Mutating a minibinder against a bacterial HIT family protein

A lone tryptophan marked the site on the target, a bacterial HIT family protein. It lay in a strand between a leucine and a serine, with charged loops and a helix bearing arginine and glutamine nearby.

Target sequence: MPETHDCPLCKASDERLLWSDRHCRVIAVDDPDYAGYCRVIWHDHVREMSDLPASERRHVMDVVYAVEASLRALMQPDKINLASFGNMVPHLHWHVIPRFRDDRHFPEPVWGRAQREPEARPERTPKHDTLADRIRRAMQDPT

Starting minibinder, 81 residues: SLYEKFKTKKDKDLYIFYAKRIYKFLKKKGFTEGQLRGYALIIKQGFPLEQIKDFVEQFKDDPFIKKQIKKMEKLVEKLKQ

Predicted starting complex, target first:
Amino acid sequence: MPETHDCPLCKASDERLLWSDRHCRVIAVDDPDYAGYCRVIWHDHVREMSDLPASERRHVMDVVYAVEASLRALMQPDKINLASFGNMVPHLHWHVIPRFRDDRHFPEPVWGRAQREPEARPERTPKHDTLADRIRRAMQDPT
Amino acid sequence: SLYEKFKTKKDKDLYIFYAKRIYKFLKKKGFTEGQLRGYALIIKQGFPLEQIKDFVEQFKDDPFIKKQIKKMEKLVEKLKQ
Repeated sequence: MPETHDCPLCKASDERLLWSDRHCRVIAVDDPDYAGYCRVIWHDHVREMSDLPASERRHVMDVVYAVEASLRALMQPDKINLASFGNMVPHLHWHVIPRFRDDRHFPEPVWGRAQREPEARPERTPKHDTLADRIRRAMQDPT
Repeated sequence: SLYEKFKTKKDKDLYIFYAKRIYKFLKKKGFTEGQLRGYALIIKQGFPLEQIKDFVEQFKDDPFIKKQIKKMEKLVEKLKQ
């Protein structure tokens, strides 16, 4: 696997780490419009899900599901958006984004046309350590 | 972070020392640069010892790993005094 000096996800600079294992990590994304926005990032520079063996595909999705479940428990969002793009950074990662009907873009994707000026809802933001702990517990107890 | 909870610099430095010995072990085992960077982030940010234990789960029975983890557990146990 080529390590690239220009890939920001290979460099892992300035990340707010929530959880990590030998395969991948979860970071919090600081976005003023989207409290609870997380990324699940494969450690190695892998471009596509199908470049992973089946067991690793299952593993990364289990992590995505643990993050989703944690955010749902803490934030009760109207929806969770799950997306894997990579056009700008072709290093396998998943976005996990809590959505509310009053958020800036709802029902559009967060990369789409803004629909409104959102109201500040600071009570929606999960505490970093609380979210990290729930993700860790979810990964230890998959039931 | 865990590092804010240590009462002495000596105990923090010892904890980091054992964590770095695990890093060198993983490097010798052929972990990729990406995986090693993931481990280094855990050390840098002072994550709970449980995250290190999860990271090295496949080596939980290795005598070297068990020794480092046991020494780190003793240091963390002191925080609960």

Each variant was made from the best design so far, called the working design, and compared with it. All structures and changes in binding were computed, not measured.

The first variant carried Q51S in the binder's helix 3, where glutamine had hydrogen-bonded to the backbone of target S20 and rested against target R136. It was predicted to bind about as avidly as the working design, which stayed in place. Serine lost the hydrogen bond and only grazed R136, suggesting that the glutamine's contacts had been worth little.

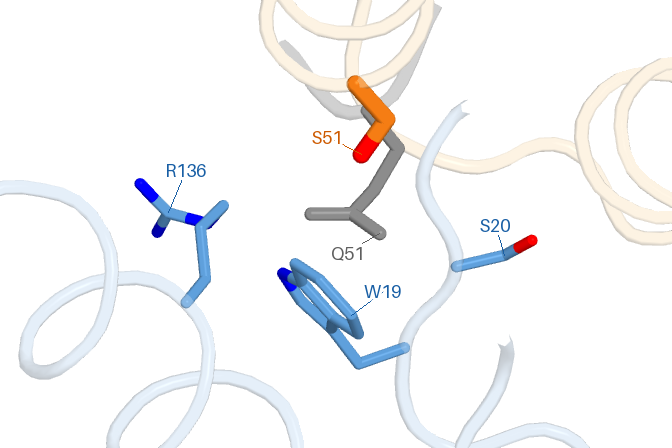
Q51S with target W19, S20 and R136, showing the old side chain in gray, the new one in orange and target residues in blue. Only one of the repeated predictions is pictured each time, with dashes for its possible hydrogen bonds; the text goes by what most predictions agree on, which may be fewer bonds.

I42Q/Q45D/F55E changed helices 2 and 3. I42 had lain against target S20, Q45 had brushed target E15 and L17, and F55 had covered target D21 and R22. The combination weakened predicted affinity and was dropped. No reliable bound arrangement emerged. Making two hydrophobic contact residues polar may have been costly, but no single mutation could be blamed.

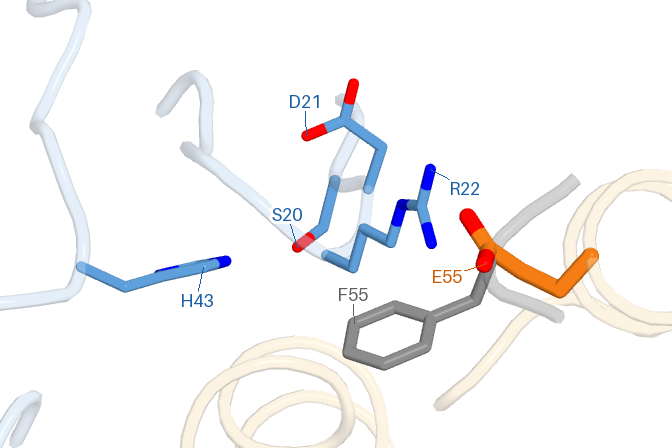
F55E with target S20, D21, R22 and H43.

F17K replaced a helix 1 phenylalanine that had no lasting contact with the target. Introducing it left modelled binding about steady, and it was not adopted. The lysine made no lasting contact either, which probably explained why so large a chemical change mattered so little.

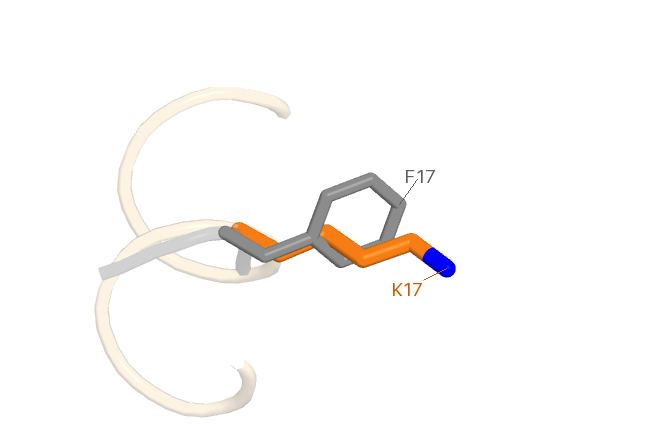
F17K, with no target residue close enough to draw.

L41H/I42Y put rings into helix 2, where L41 had lightly touched target A12, E15, L17 and R25, and I42 had met target S20. After these mutations, the binder was expected to bind more loosely, and the pair was discarded. Its placement was uncertain, though the rings may have crowded the face of the helix nearest the target.

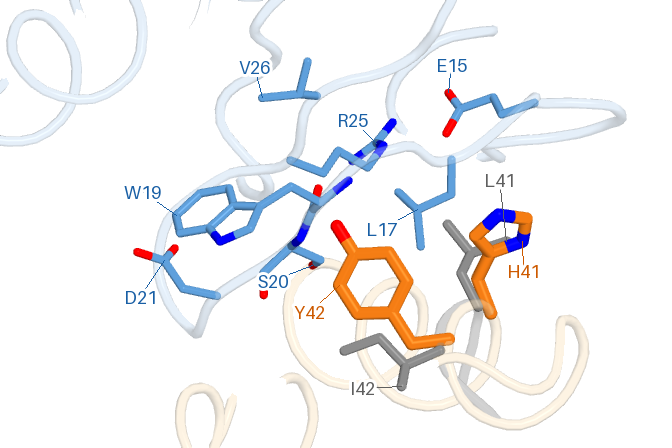
L41H/I42Y laid onto the earlier design's pose, with target E15, L17, W19, S20, D21, R25 and V26.

T32Y/I42M replaced a loop threonine that had hydrogen-bonded to target D44, along with the isoleucine beside target S20. As a result, computed affinity decreased, and the working design stood. The complex could not be modelled with confidence. Losing the threonine's hydrogen bond was one plausible cause, inseparable here from the effect of methionine.

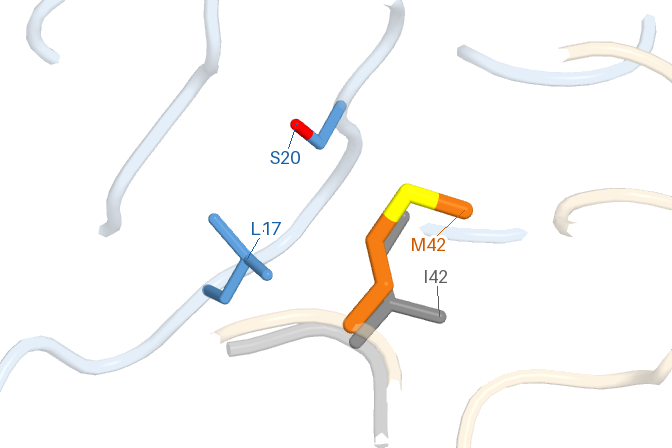
I42M with target L17 and S20.

I42L/Q51D again changed the isoleucine on target S20, together with the glutamine that touched the S20 backbone and target R136. In this variant, predicted recognition of the target was far better, and it became the working design. L42 reached target L17 as well as S20, while D51 traded the backbone hydrogen bond for a salt bridge with R136. Hydrogen bonds also appeared from the binder's G38 backbone to S20, and from its E50 and D54 to target Q140. Leucine branches farther from the backbone than isoleucine and may have fitted better, and aspartate complemented the arginine's charge, but neither mutation was tested alone.

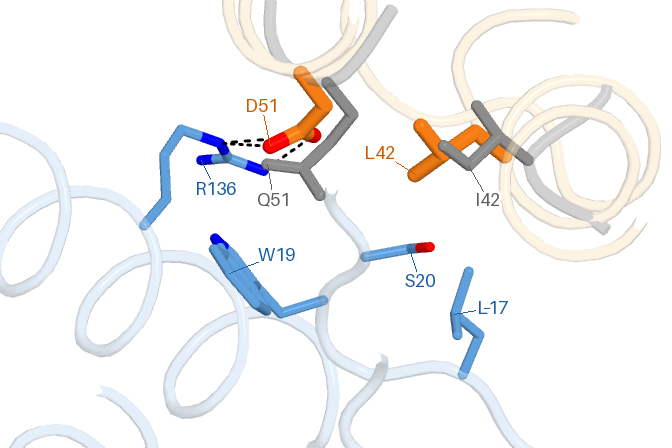
I42L/Q51D with target L17, W19, S20 and R136.

L42Y exchanged the new leucine, seated against target L17 and S20, for tyrosine. This binder was predicted to bind far less avidly than the working design, so leucine stayed. No dependable pose was found. The likeliest reading was that a large ring with a polar tip did not fit, consistent with L41H/I42Y.

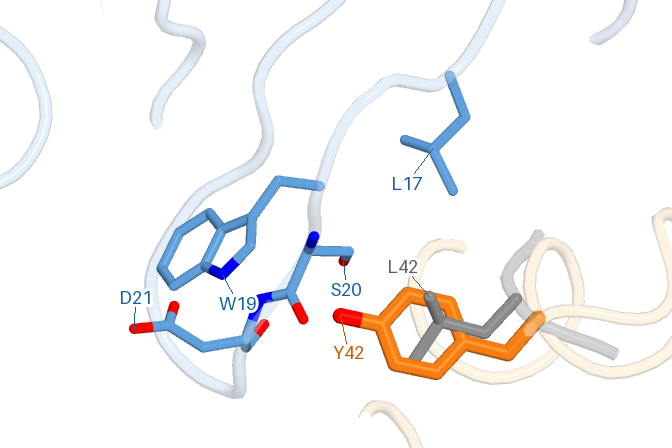
L42Y laid onto the earlier design's pose, with target L17, W19, S20 and D21.

F47M altered a binder loop residue nestled against target L17 and L18. The mutation weakened modelled affinity and was set aside. Methionine touched both leucines, and binder R37 regained packing against target C10, but the binder lost its G38 hydrogen bond and the packing of L41 on target L17 and D51 on target R136. The rigid ring may have braced the surrounding interface better than a flexible chain could.

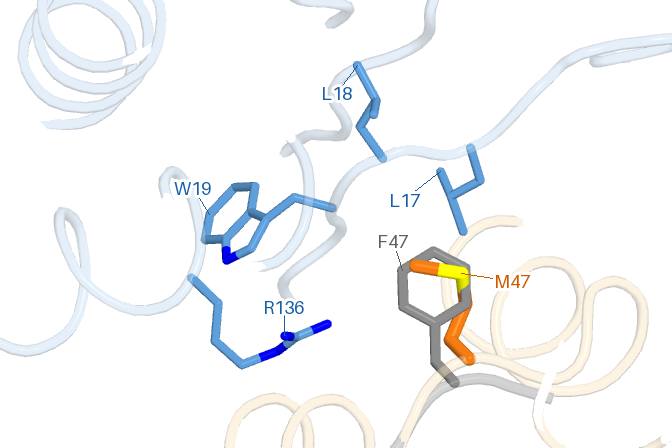
F47M with target L17, L18, W19 and R136.

P48Q changed the next loop residue, a proline that had leaned on target R136. Introducing it gave much looser predicted binding, and proline was retained. The variant had no trustworthy placement. Because proline restricts the backbone, it may have held this loop in shape besides making its own contact.

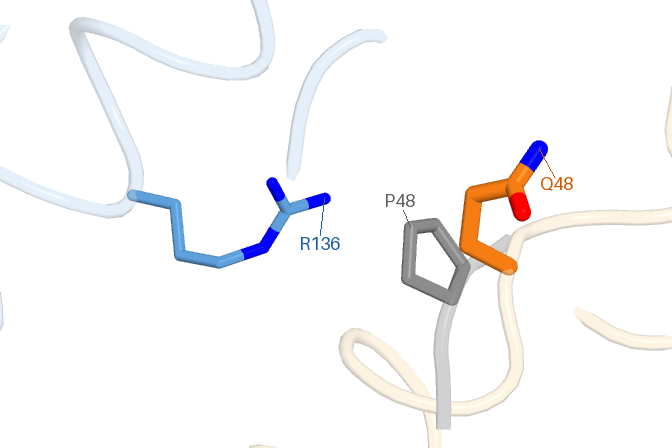
P48Q with target R136.

Q58E put a negative charge on a loop position where glutamine had only skimmed target R22. After this mutation, the binder was expected to bind much more tightly, and it became the working design. E58 lay against R22 and formed a salt bridge with it, while binder E50 gained one with target R136. Glutamate and glutamine are nearly the same size, so charge was the probable reason.

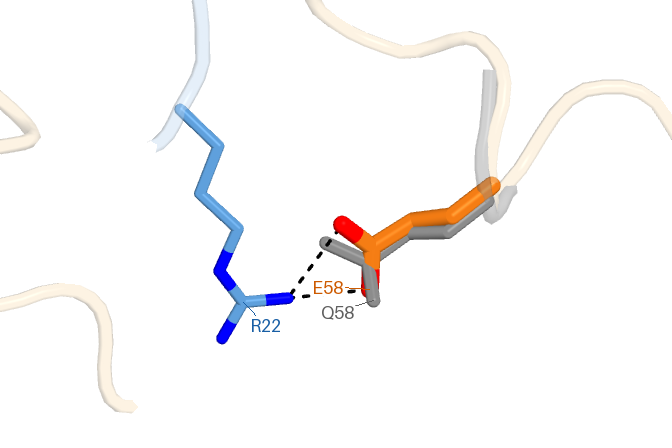
Q58E with target R22.

Y15F removed the hydroxyl from a helix 1 tyrosine with no persistent target contact. As a result, computed affinity fell, and tyrosine was kept. Phenylalanine also stayed off the target, so the contacts did not explain the loss.

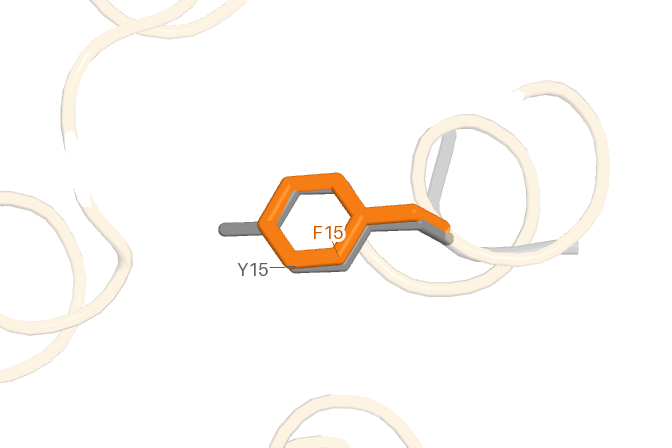
Y15F, with no target residue near enough to show.

F31Q/D51Y replaced a loop phenylalanine resting on target R22 and the aspartate paired with target R136. In this variant, predicted recognition was far poorer, and neither mutation was kept. Q31 scarcely reached R22. Y51 packed against target W19 and R136 and hydrogen-bonded to the backbones of target A132 and D133, but could not keep the salt bridge. Binder E50 also lost its bonds to R136 and target Q140, although binder D54 picked up a salt bridge with R136. The new contacts apparently did not repay the losses, and either mutation could have been responsible.

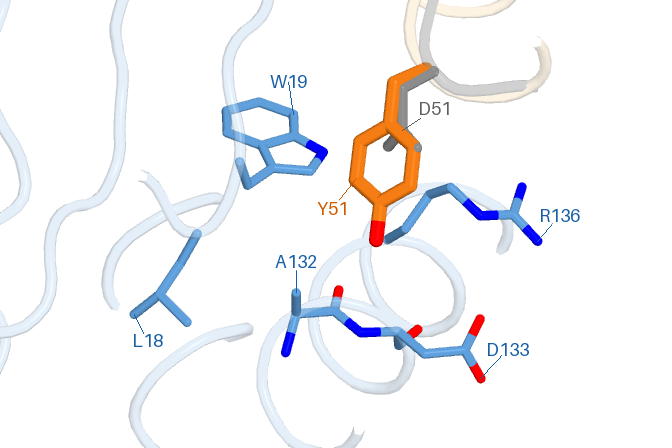
D51Y with target L18, W19, A132, D133 and R136.

T32H changed only the threonine that sat against target D44 and hydrogen-bonded to it. The resulting binder was predicted to bind far less avidly than the working design and was rejected. It could not be placed reliably. Together with T32Y/I42M, this suggested that a small hydroxyl side chain suited D44 better than a ring, even one able to donate a hydrogen bond.

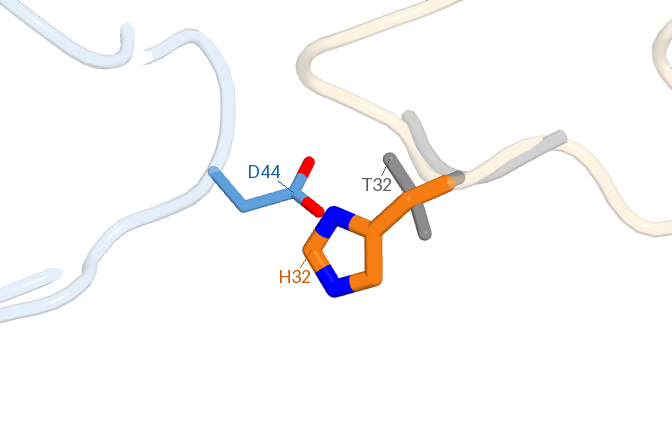
T32H with target D44.

P63K/L75I/E77K changed three helix 4 residues, none in regular contact with the target. The set improved predicted affinity and was carried into the working design. The new residues stayed off the target too, and binder E58 lost its packing against target R22 while keeping the salt bridge. The contacts did not account for the gain; altered helix stability or overall charge might have contributed.

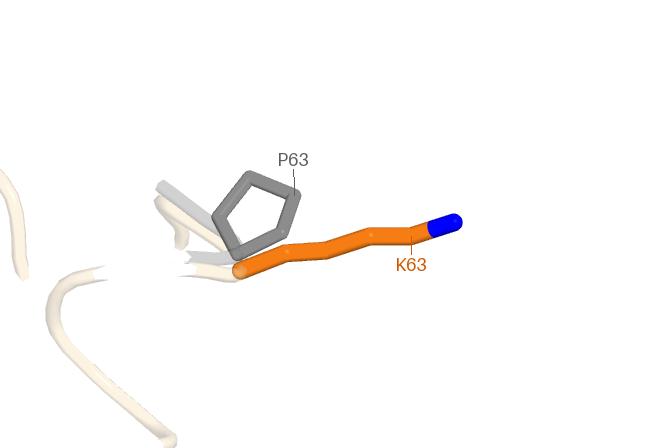
P63K, with no target residue within drawing distance.

G38N added a side chain in helix 2, where the glycine's backbone had hydrogen-bonded to target S20. Introducing it produced far looser modelled binding, so glycine remained. N38 hydrogen-bonded to target R25 and H43, but the binder shifted. Despite other new contacts, its L41 and L42 came off target L17, and its R37 left target A12. Glycine had probably allowed a close approach that asparagine obstructed.

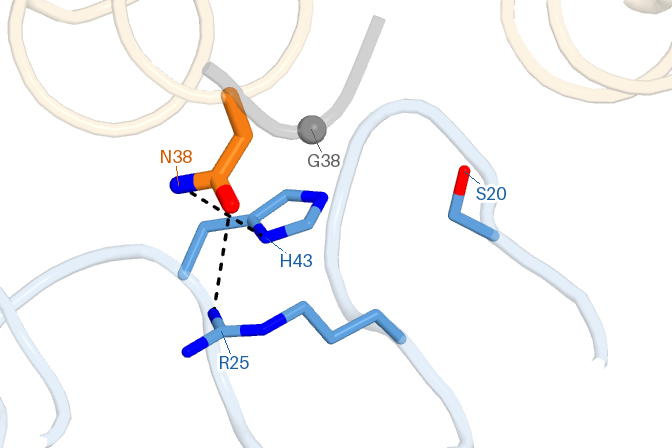
G38N with target S20, R25 and H43.

F31L/Y39L replaced two aromatic residues, the loop phenylalanine against target R22 and a helix 2 tyrosine that just reached target S20. After these mutations, the binder was expected to bind much more loosely, and both were dropped. Neither leucine held a target contact. Binder E50 lost its salt bridge with target R136, D54 its packing on target Q140, and F55 its packing on S20. Both variants that removed F31 fared badly, hinting that a flat ring suited R22, but each carried a second mutation.

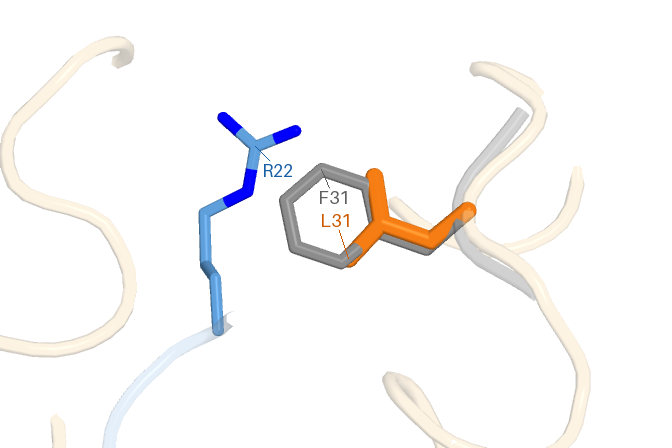
F31L with target R22.

The best design overall carried I42L/Q51D/Q58E/P63K/L75I/E77K. It was predicted to bind far better than the starting design, with a confidently modelled interface.

Final sequence: SLYEKFKTKKDKDLYIFYAKRIYKFLKKKGFTEGQLRGYALLIKQGFPLEDIKDFVEEFKDDKFIKKQIKKMEKIVKKLKQ

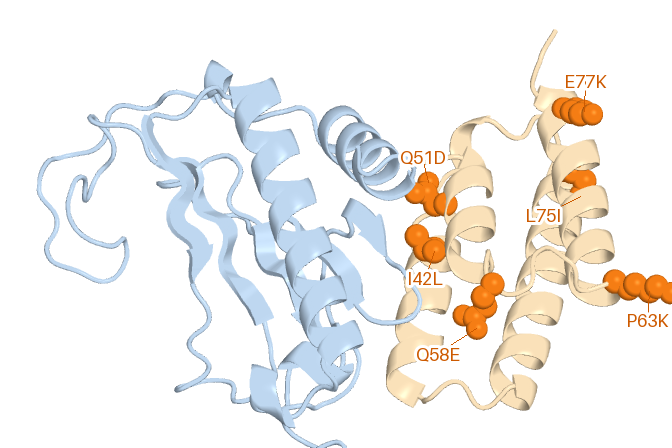
The final complex, with the target in pale blue, the binder in pale orange and side chains that differ from the start as orange spheres.

The predictions favored a closely fitted hydrophobic center over target L17, L18 and S20, with glycine at binder position 38, leucine at 42 beside L41, and phenylalanine at 47 followed by proline. Around it, they favored acidic side chains facing the target's arginines: E58 for R22, the clearest single gain, and D51 with E50 for R136, while E50 and D54 hydrogen-bonded to target Q140. A small hydroxyl side chain at binder position 32 met target D44, and the rings of F31 and F55 lay against R22, though neither ring was tested alone.

The predictions argued against rings at binder positions 32 and 42, added bulk at 38, flexible replacements at 47 and 48, and removing the hydroxyl of Y15. Extra hydrogen bonds were not favored when they came with a displaced hydrophobic center or the loss of established charge pairs.